Tuning a minibinder against a RelE/ParE family toxin

The target is a RelE/ParE family toxin from a type II toxin-antitoxin system.

Target sequence: MEFTVEYYETVAGRCPVREFLDALLASDPDDCAAIFAGLAKLRSRQAHREPLAKALGGGLFELRHVGKLNTRVLWFFMKGRRIVAVHGIRNKGQAIAPRDITTARERMHDWQERMT

The site is mostly helical. At its center, the target's small A33, A34, A37 and A40 form a nonpolar surface with F36 and L39. Around them lie L25 and P29, the positively charged R18, K41 and R43, and the strand residues V5 and Y7.

The starting binder, 63 residues long: QVPEASPDWILDVFFAGMGRQRRLFEEQRASLSPEDRAKIASLAPRGFFLEQVRLFKAWLAER

The two are predicted to dock like this:
Amino acid sequence: MEFTVEYYETVAGRCPVREFLDALLASDPDDCAAIFAGLAKLRSRQAHREPLAKALGGGLFELRHVGKLNTRVLWFFMKGRRIVAVHGIRNKGQAIAPRDITTARERMHDWQERMT
Amino acid sequence: QVPEASPDWILDVFFAGMGRQRRLFEEQRASLSPEDRAKIASLAPRGFFLEQVRLFKAWLAER
């Protein structure tokens, strides 16, 4: 076990990914459990590749989810073997929308600036 | 070959950054009946996670 998982928080202390996952837990608990299990697998270096993890460019990665909702979580590596989840998406089986990529990149840069 | 995440790994990720909630969870776990312990011990990792969270939320609602 070499990596830890943490969640991006806004300056105000909100955690958008946690909010997304809490809502998912209430509505679709099996899908939510699959996401948390996937994030837990990312603690192992062996999981940092397809099919579970996919690089999106610029240091951003996608956790792919196989459940009914095809949910995705975007994340990046922080130094100190930290995995930082930044954005949850309920996907319809299509490519990730540019707006979601922009949101995730903004959060990644925000976290890198504040948590260095 | 990616190994299946252990139940403890899943709970660690679920409670990441939530130290107070994790301590309350451990308190609730310590108070589980033998019947509930046996039931959750037989579950696969995701089922274990879901049942533990369900029991914890019920326990919190009673406080």
């Amino acid at each position: 076990m070499e990596f830890t998982v943490e969640y991006y928080e806004t300056v105000a202390g909100r955690c958008p990914v946690r909010e997304f996952l809490d809502a998912l837990l209430a509505s679709d608990p099996d899908d939510c459990a699959a996401i948390f299990a996937g994030l837990a697998k990312l603690r192992s270096r062996q999981a940092h590749r397809e099919p579970l993890a996919k690089a999106l460019g610029g240091g951003l990665f996608e956790l792919r989810h196989v459940g009914k909702l095809n949910t995705r979580v975007l994340w990046f590596f922080m130094k100190g073997r930290r995995i930082v989840a930044v954005h949850g998406i309920r996907n319809k089986g299509q490519a990730i929308a540019p707006r979601d990529i922009t949101t995730a990149r903004e959060r990644m840069h925000d976290w890198q600036e504040r948590m260095t | 070959q990616v190994p299946e995440a252990s139940p403890d790994w899943i709970l660690d990720v679920f409670f990441a950054g939530m130290g107070r909630q994790r301590r309350l969870f451990e308190e609730q776990r310590a108070s589980l009946s033998p019947e509930d312990r046996a039931k959750i011990a037989s579950l696969a990792p995701r089922g274990f996670f879901l049942e533990q969270v369900r029991l914890f939320k019920a326990w919190l609602a009673e406080r």

The binder meets the site with its N-terminal loop, helix 1, the loop after that helix, and helix 4. Each round makes one mutation in the baseline, meaning the best design so far. All structures and binding effects here are computed predictions, not measurements.

1. If A5->P is introduced into the binder, binding is predicted to improve. In the N-terminal loop, alanine rests against the target's A40 alone, whereas proline also reaches A37 and K41. The binder's V2 adds a contact with target Q46. The compact ring probably suits this shallow surface, and it may also stiffen the loop. P5 is carried forward.

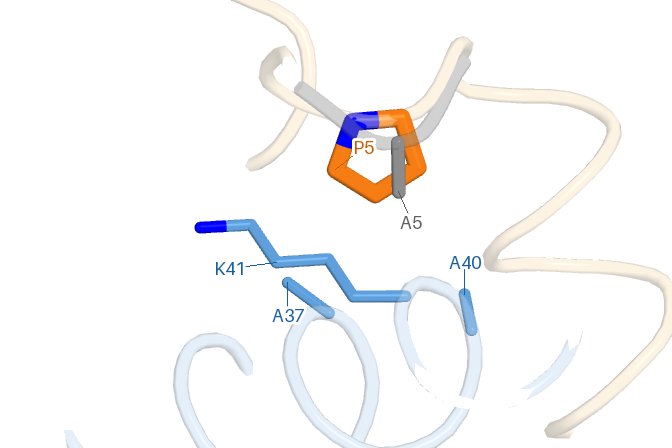
A5->P beside target A37, A40 and K41, with the old side chain in gray, the new one in orange and target residues in blue. Throughout, dashed lines are the polar contacts of just the one model drawn; only those that persist from model to model count as bonds in the text.

2. The binder with W9->E is a stronger predicted hit than the baseline. Tryptophan in helix 1 lies against target A40 and R43, and glutamate keeps only R43. Binder V13 also gains R43, while binder E4 loses its salt bridge to target K41 and binder A16 leaves target Y7. A negative charge beside the arginine plausibly outweighs these losses. E9 joins the baseline.

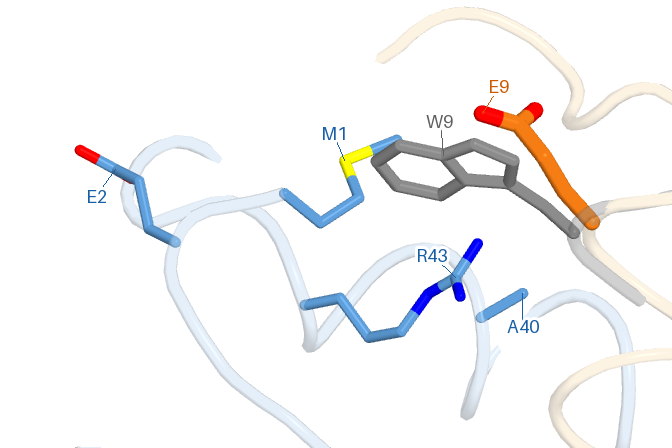
W9->E with target M1, E2, A40 and R43.

3. For E62->A, the computed call is no difference. Neither side chain at this helix 4 position makes a lasting contact with the target, which probably explains the tolerance. The salt bridge from binder E4 to target K41 returns without an evident benefit. The baseline keeps E62.

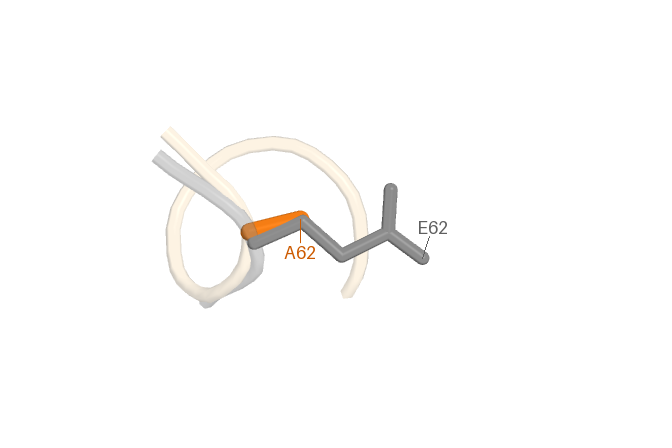
E62->A, with no target residue near enough to be drawn.

4. Put simply, V2->S is expected to leave the binder sticking just as before. Valine in the N-terminal loop touches target K41, Q46 and A47, while the smaller, polar serine retains only K41. The lost contacts seem to contribute little. V2 stays.

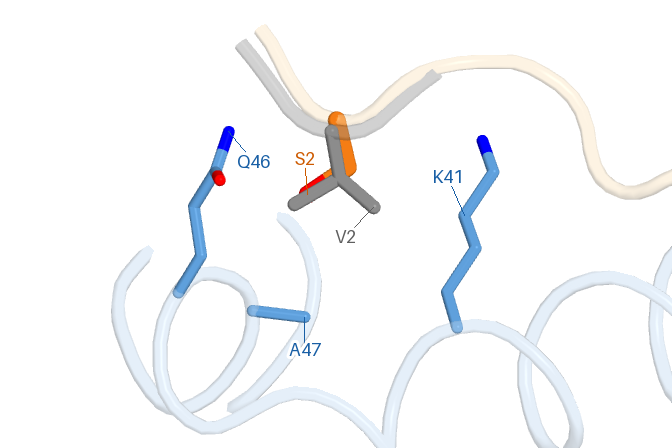
V2->S with target K41, Q46 and A47.

5. L50->D is a large loss for predicted binding. Leucine in helix 4 sits against target P29 and A33. With aspartate, the binder cannot be placed reliably on the target, so there are no new contacts to interpret. A likely cause is the cost of pressing a short, charged side chain against a nonpolar patch. The mutation is dropped.

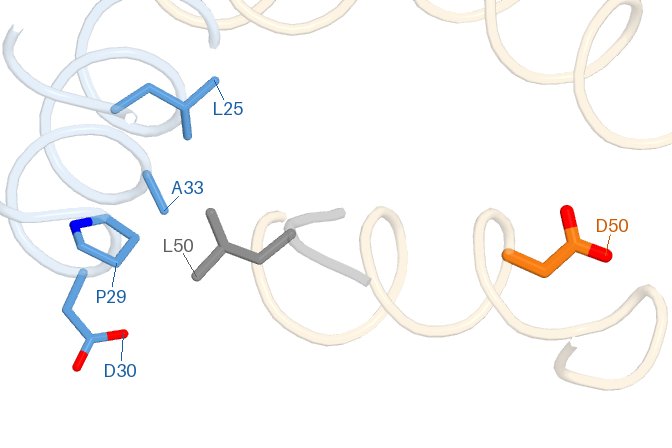
L50->D laid onto the baseline's pose, with target L25, P29, D30 and A33.

6. Assessed for binding, the M18->A variant is predicted to hold about as strongly as the baseline. Methionine, in the loop after helix 1, leans on the target's R18. Alanine gives up that contact, while binder A16 regains target Y7. Either the methionine adds little or the two changes offset each other. M18 remains.

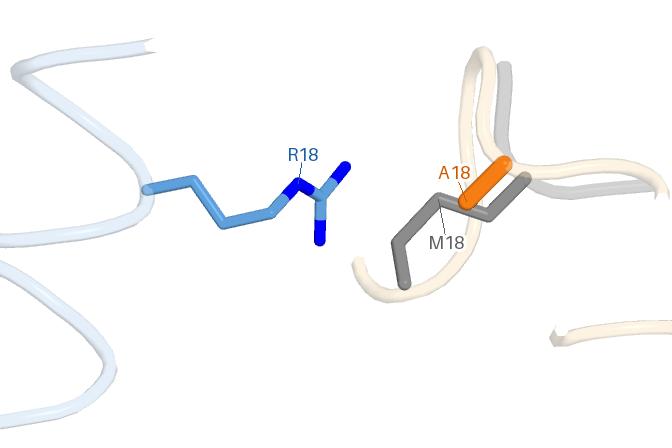
The binder's M18->A beside the target's R18.

7. If L50->F is introduced, modelled binding weakens sharply. The ring keeps target P29 and reaches L25, but loses leucine's contact with A33. Binder R46 also leaves target A37. New contacts from binder K57 to target L25 and from binder E4 to target K41 do not compensate. The bulkier residue may shift helix 4 away from the central alanines. L50 is retained.

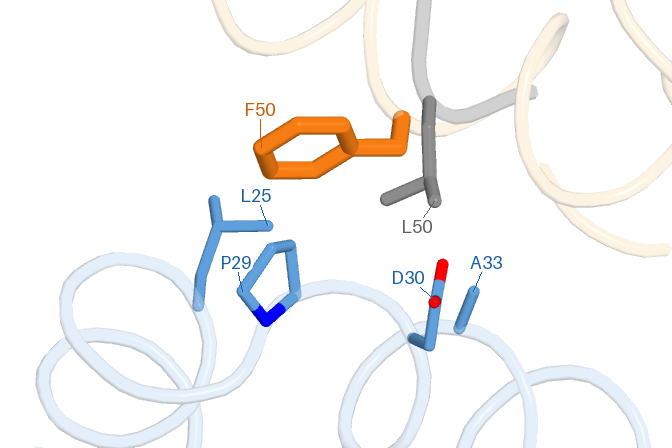
L50->F with target L25, P29, D30 and A33.

8. The binder with A16->Q is predicted to be a comparable hit to the baseline. This loop position keeps its backbone hydrogen bond to target R18, and glutamine adds packing against target V5 and Y7. Binder V13 loses its own contact with target V5, however, so the packing may simply be redistributed. The baseline keeps A16.

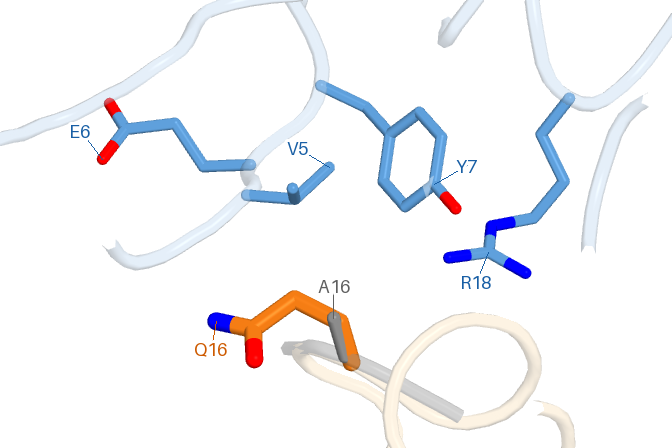
A16->Q with target V5, E6, Y7 and R18.

9. For Q1->S, the predicted call is no difference. The binder's first residue only grazes target Q46, whether it is glutamine or serine. Chain ends are often mobile and exposed to water, so exchanging polar side chains here probably changes little. Q1 stays.

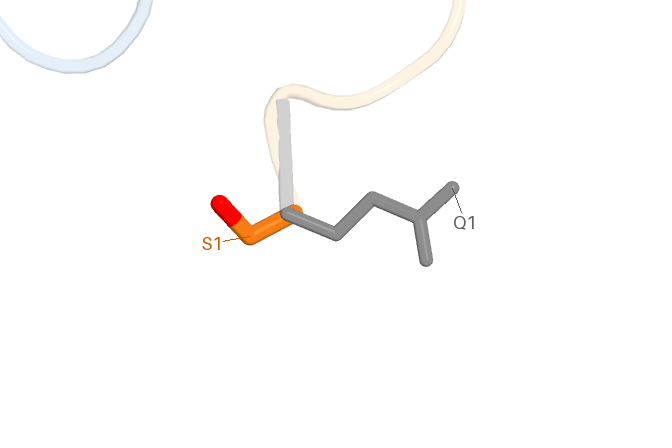
Q1->S, with no target residue close enough to show.

10. Put simply, P3->A leaves the binder's modelled grip about the same. Proline and alanine both just brush target K41, and the salt bridge from binder E4 to that lysine reappears. The N-terminal loop seems to have no particular need for a ring at this position. The baseline is unchanged.

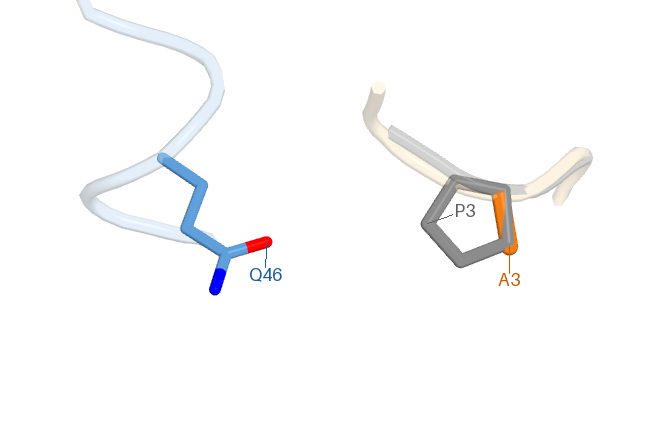
P3->A with target Q46.

11. P5->F is a heavy loss for computed binding. Phenylalanine still touches target A37 and K41 but no longer A40. Binder V2 loses target Q46 and A47, and binder R46 loses target A37. The large ring probably cannot lie as close to the surface as proline, and so displaces its neighbors. P5 is kept.

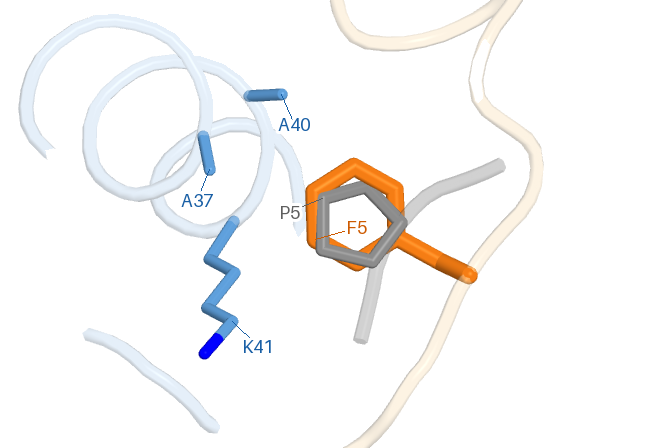
P5->F with target A37, A40 and K41.

12. When the E4->L variant is assessed, it is predicted to bind less strongly than the baseline. The loop glutamate only skims target A37 and K41, and leucine skims K41 alone. Binder R46 also moves away from both residues. Leucine cannot form the salt bridge to target K41 seen in several variants, so lost charge attraction may contribute, along with the lost packing. E4 stays.

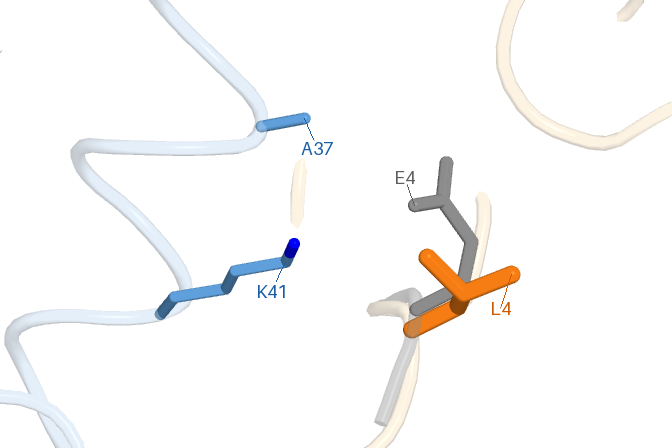
E4->L with target A37 and K41.

13. If D12->E is introduced, binding is expected to stay about the same. In the baseline, this helix 1 aspartate makes only marginal contact with target R43, and the longer glutamate forms a salt bridge to it. With binder E9 already beside that arginine, the new pairing may have little to add. D12 remains.

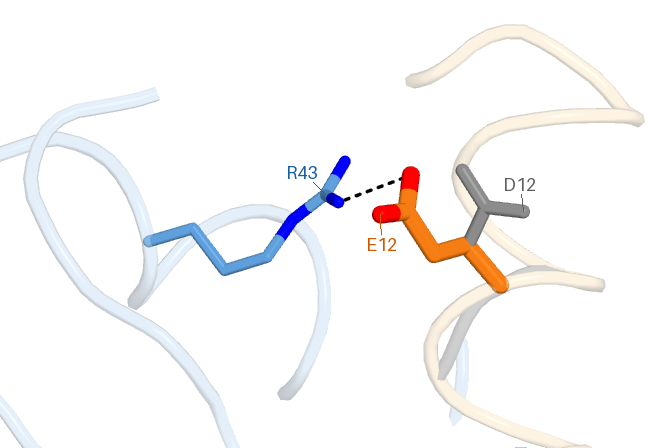
D12->E with target R43.

14. The binder with M18->Y is a comparable hit to the baseline in the prediction. Tyrosine lies against the target's R18, as methionine does. Binder A16 loses its backbone hydrogen bond to that arginine, while binder E4 regains its salt bridge to target K41. Together with round 6, this suggests that side-chain size matters little here. The baseline keeps M18.

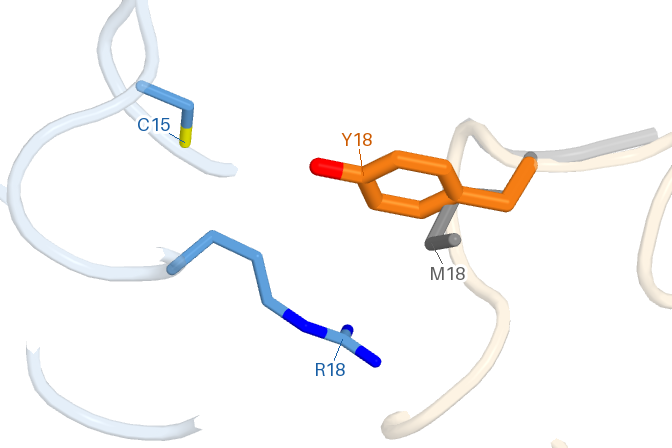
The binder's M18->Y beside the target's C15 and R18.

15. For P5->W, the computed call is far worse. Of proline's contacts with target A37, A40 and K41, tryptophan holds only K41. Binder V2 also comes away from target K41, Q46 and A47. As with phenylalanine, bulk at this position appears to pry the N-terminal loop off the surface. The mutation is discarded.

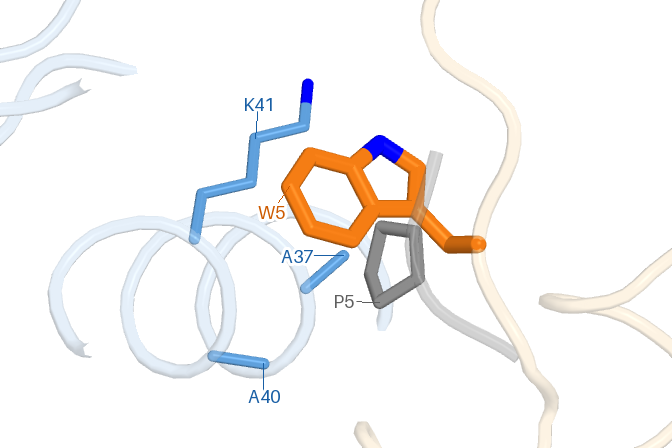
P5->W with target A37, A40 and K41.

16. Put simply, F48->A is predicted to make the binder stick more tightly. Neither residue at this helix 4 position is in steady contact with the target. The salt bridge from binder E4 to target K41 returns, but it also does so in several neutral rounds, so the contacts do not explain the gain. An indirect effect on the binder's fold is possible. A48 is carried forward.

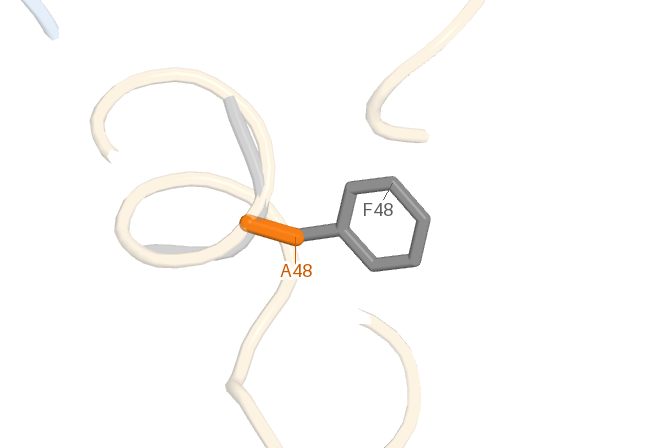
F48->A, with no target residue within drawing distance.

17. L50->Y is a large predicted loss for binding against the new baseline. Like phenylalanine, tyrosine keeps target P29 and trades A33 for L25. Both aromatic residues fare badly, which points to the size and shape of the ring more than to tyrosine's hydroxyl group. L50 stays.

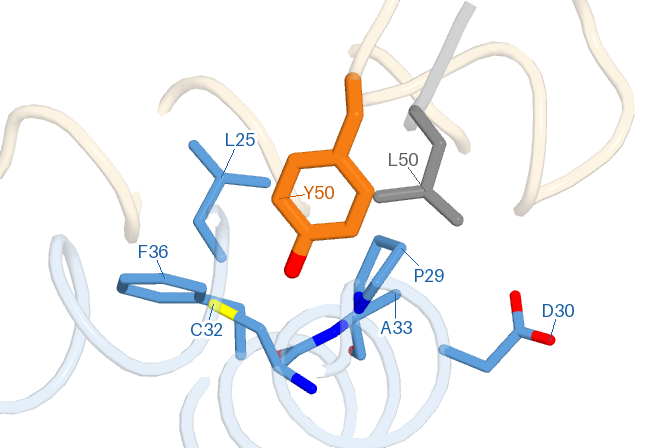
L50->Y with target L25, P29, D30, C32, A33 and F36.

18. Assessed for binding, the F14->R variant is computed to hold far less strongly than the baseline. This helix 1 position keeps its backbone hydrogen bond to target R18 and its contact with target F36. Arginine even adds a salt bridge to target D22, but it brings a positive charge close to R18. That repulsion and the loss of an aromatic partner for F36 probably outweigh the new bridge. F14 is retained.

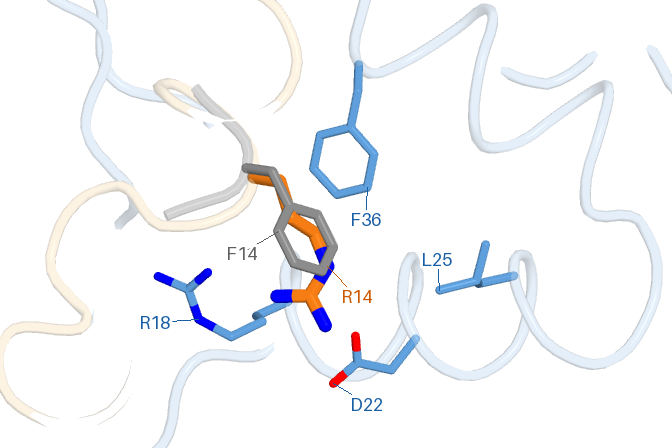
F14->R with target R18, D22, L25 and F36.

19. If L50->D is introduced into the baseline that now carries A48, predicted binding again weakens sharply. Leucine rests on target P29 and A33, whereas the aspartate variant has no dependable bound arrangement. The repeat supports the inference that this patch suits a nonpolar partner. The baseline keeps L50.

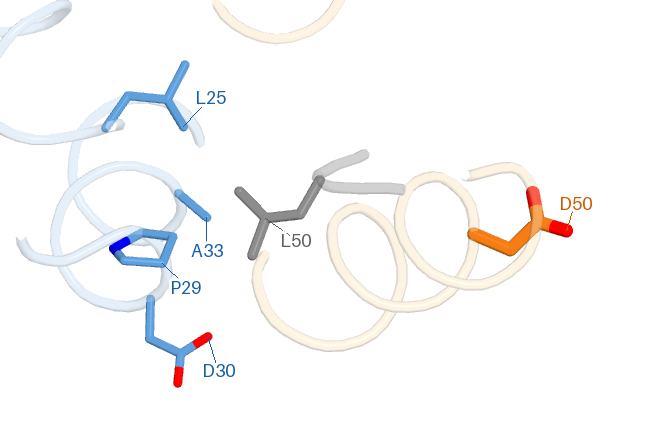
L50->D superimposed on the baseline's pose, with target L25, P29, D30 and A33.

The best design overall is A5->P + W9->E + F48->A, which is predicted to bind far better than the starting binder. Its interface is modelled with confidence and includes salt bridges from binder E4 to target K41 and from binder E9 to target R43.

Final sequence: QVPEPSPDEILDVFFAGMGRQRRLFEEQRASLSPEDRAKIASLAPRGAFLEQVRLFKAWLAER

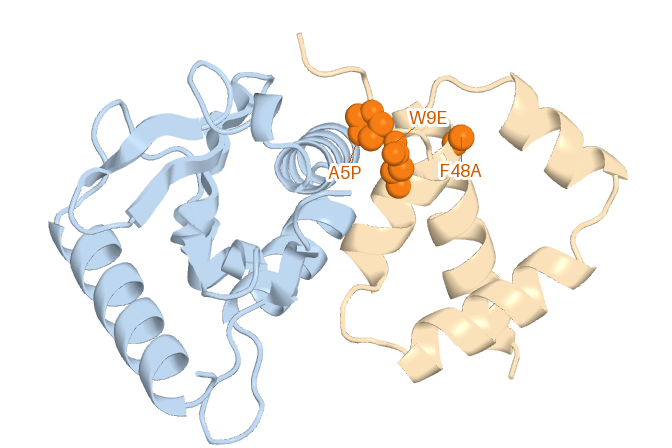
The whole final complex, with the target in pale blue, the binder in pale orange and the side chains that differ from the start as orange spheres.

For this target, the predictions favor closely fitting nonpolar side chains over the central surface. Binder position 5 does best with a compact proline against target A37, A40 and K41. Position 50 favors leucine against target P29 and A33, and position 14 favors phenylalanine over arginine beside target F36. The binder's I10, V13, R46 and F49 complete the central packing, and backbone hydrogen bonds link binder V13 to target Y7 and binder F14 to target R18. No round mutates I10, V13, R46 or F49, so their importance is inferred from contacts alone.

At the rim, the predictions favor glutamate at binder positions 4 and 9, facing the target's positive K41 and R43. Away from the interface, they prefer alanine to phenylalanine at binder position 48, for reasons that remain unclear. Binder positions 1, 2, 3, 12, 16, 18 and 62 tolerate the substitutions tried.

The predictions disfavor large aromatic rings at binder positions 5 and 50, aspartate at 50, leucine at 4 and arginine at 14. In these models, an added contact or salt bridge is no guarantee of a gain, and the favored designs keep the central nonpolar fit intact while matching the charges around it.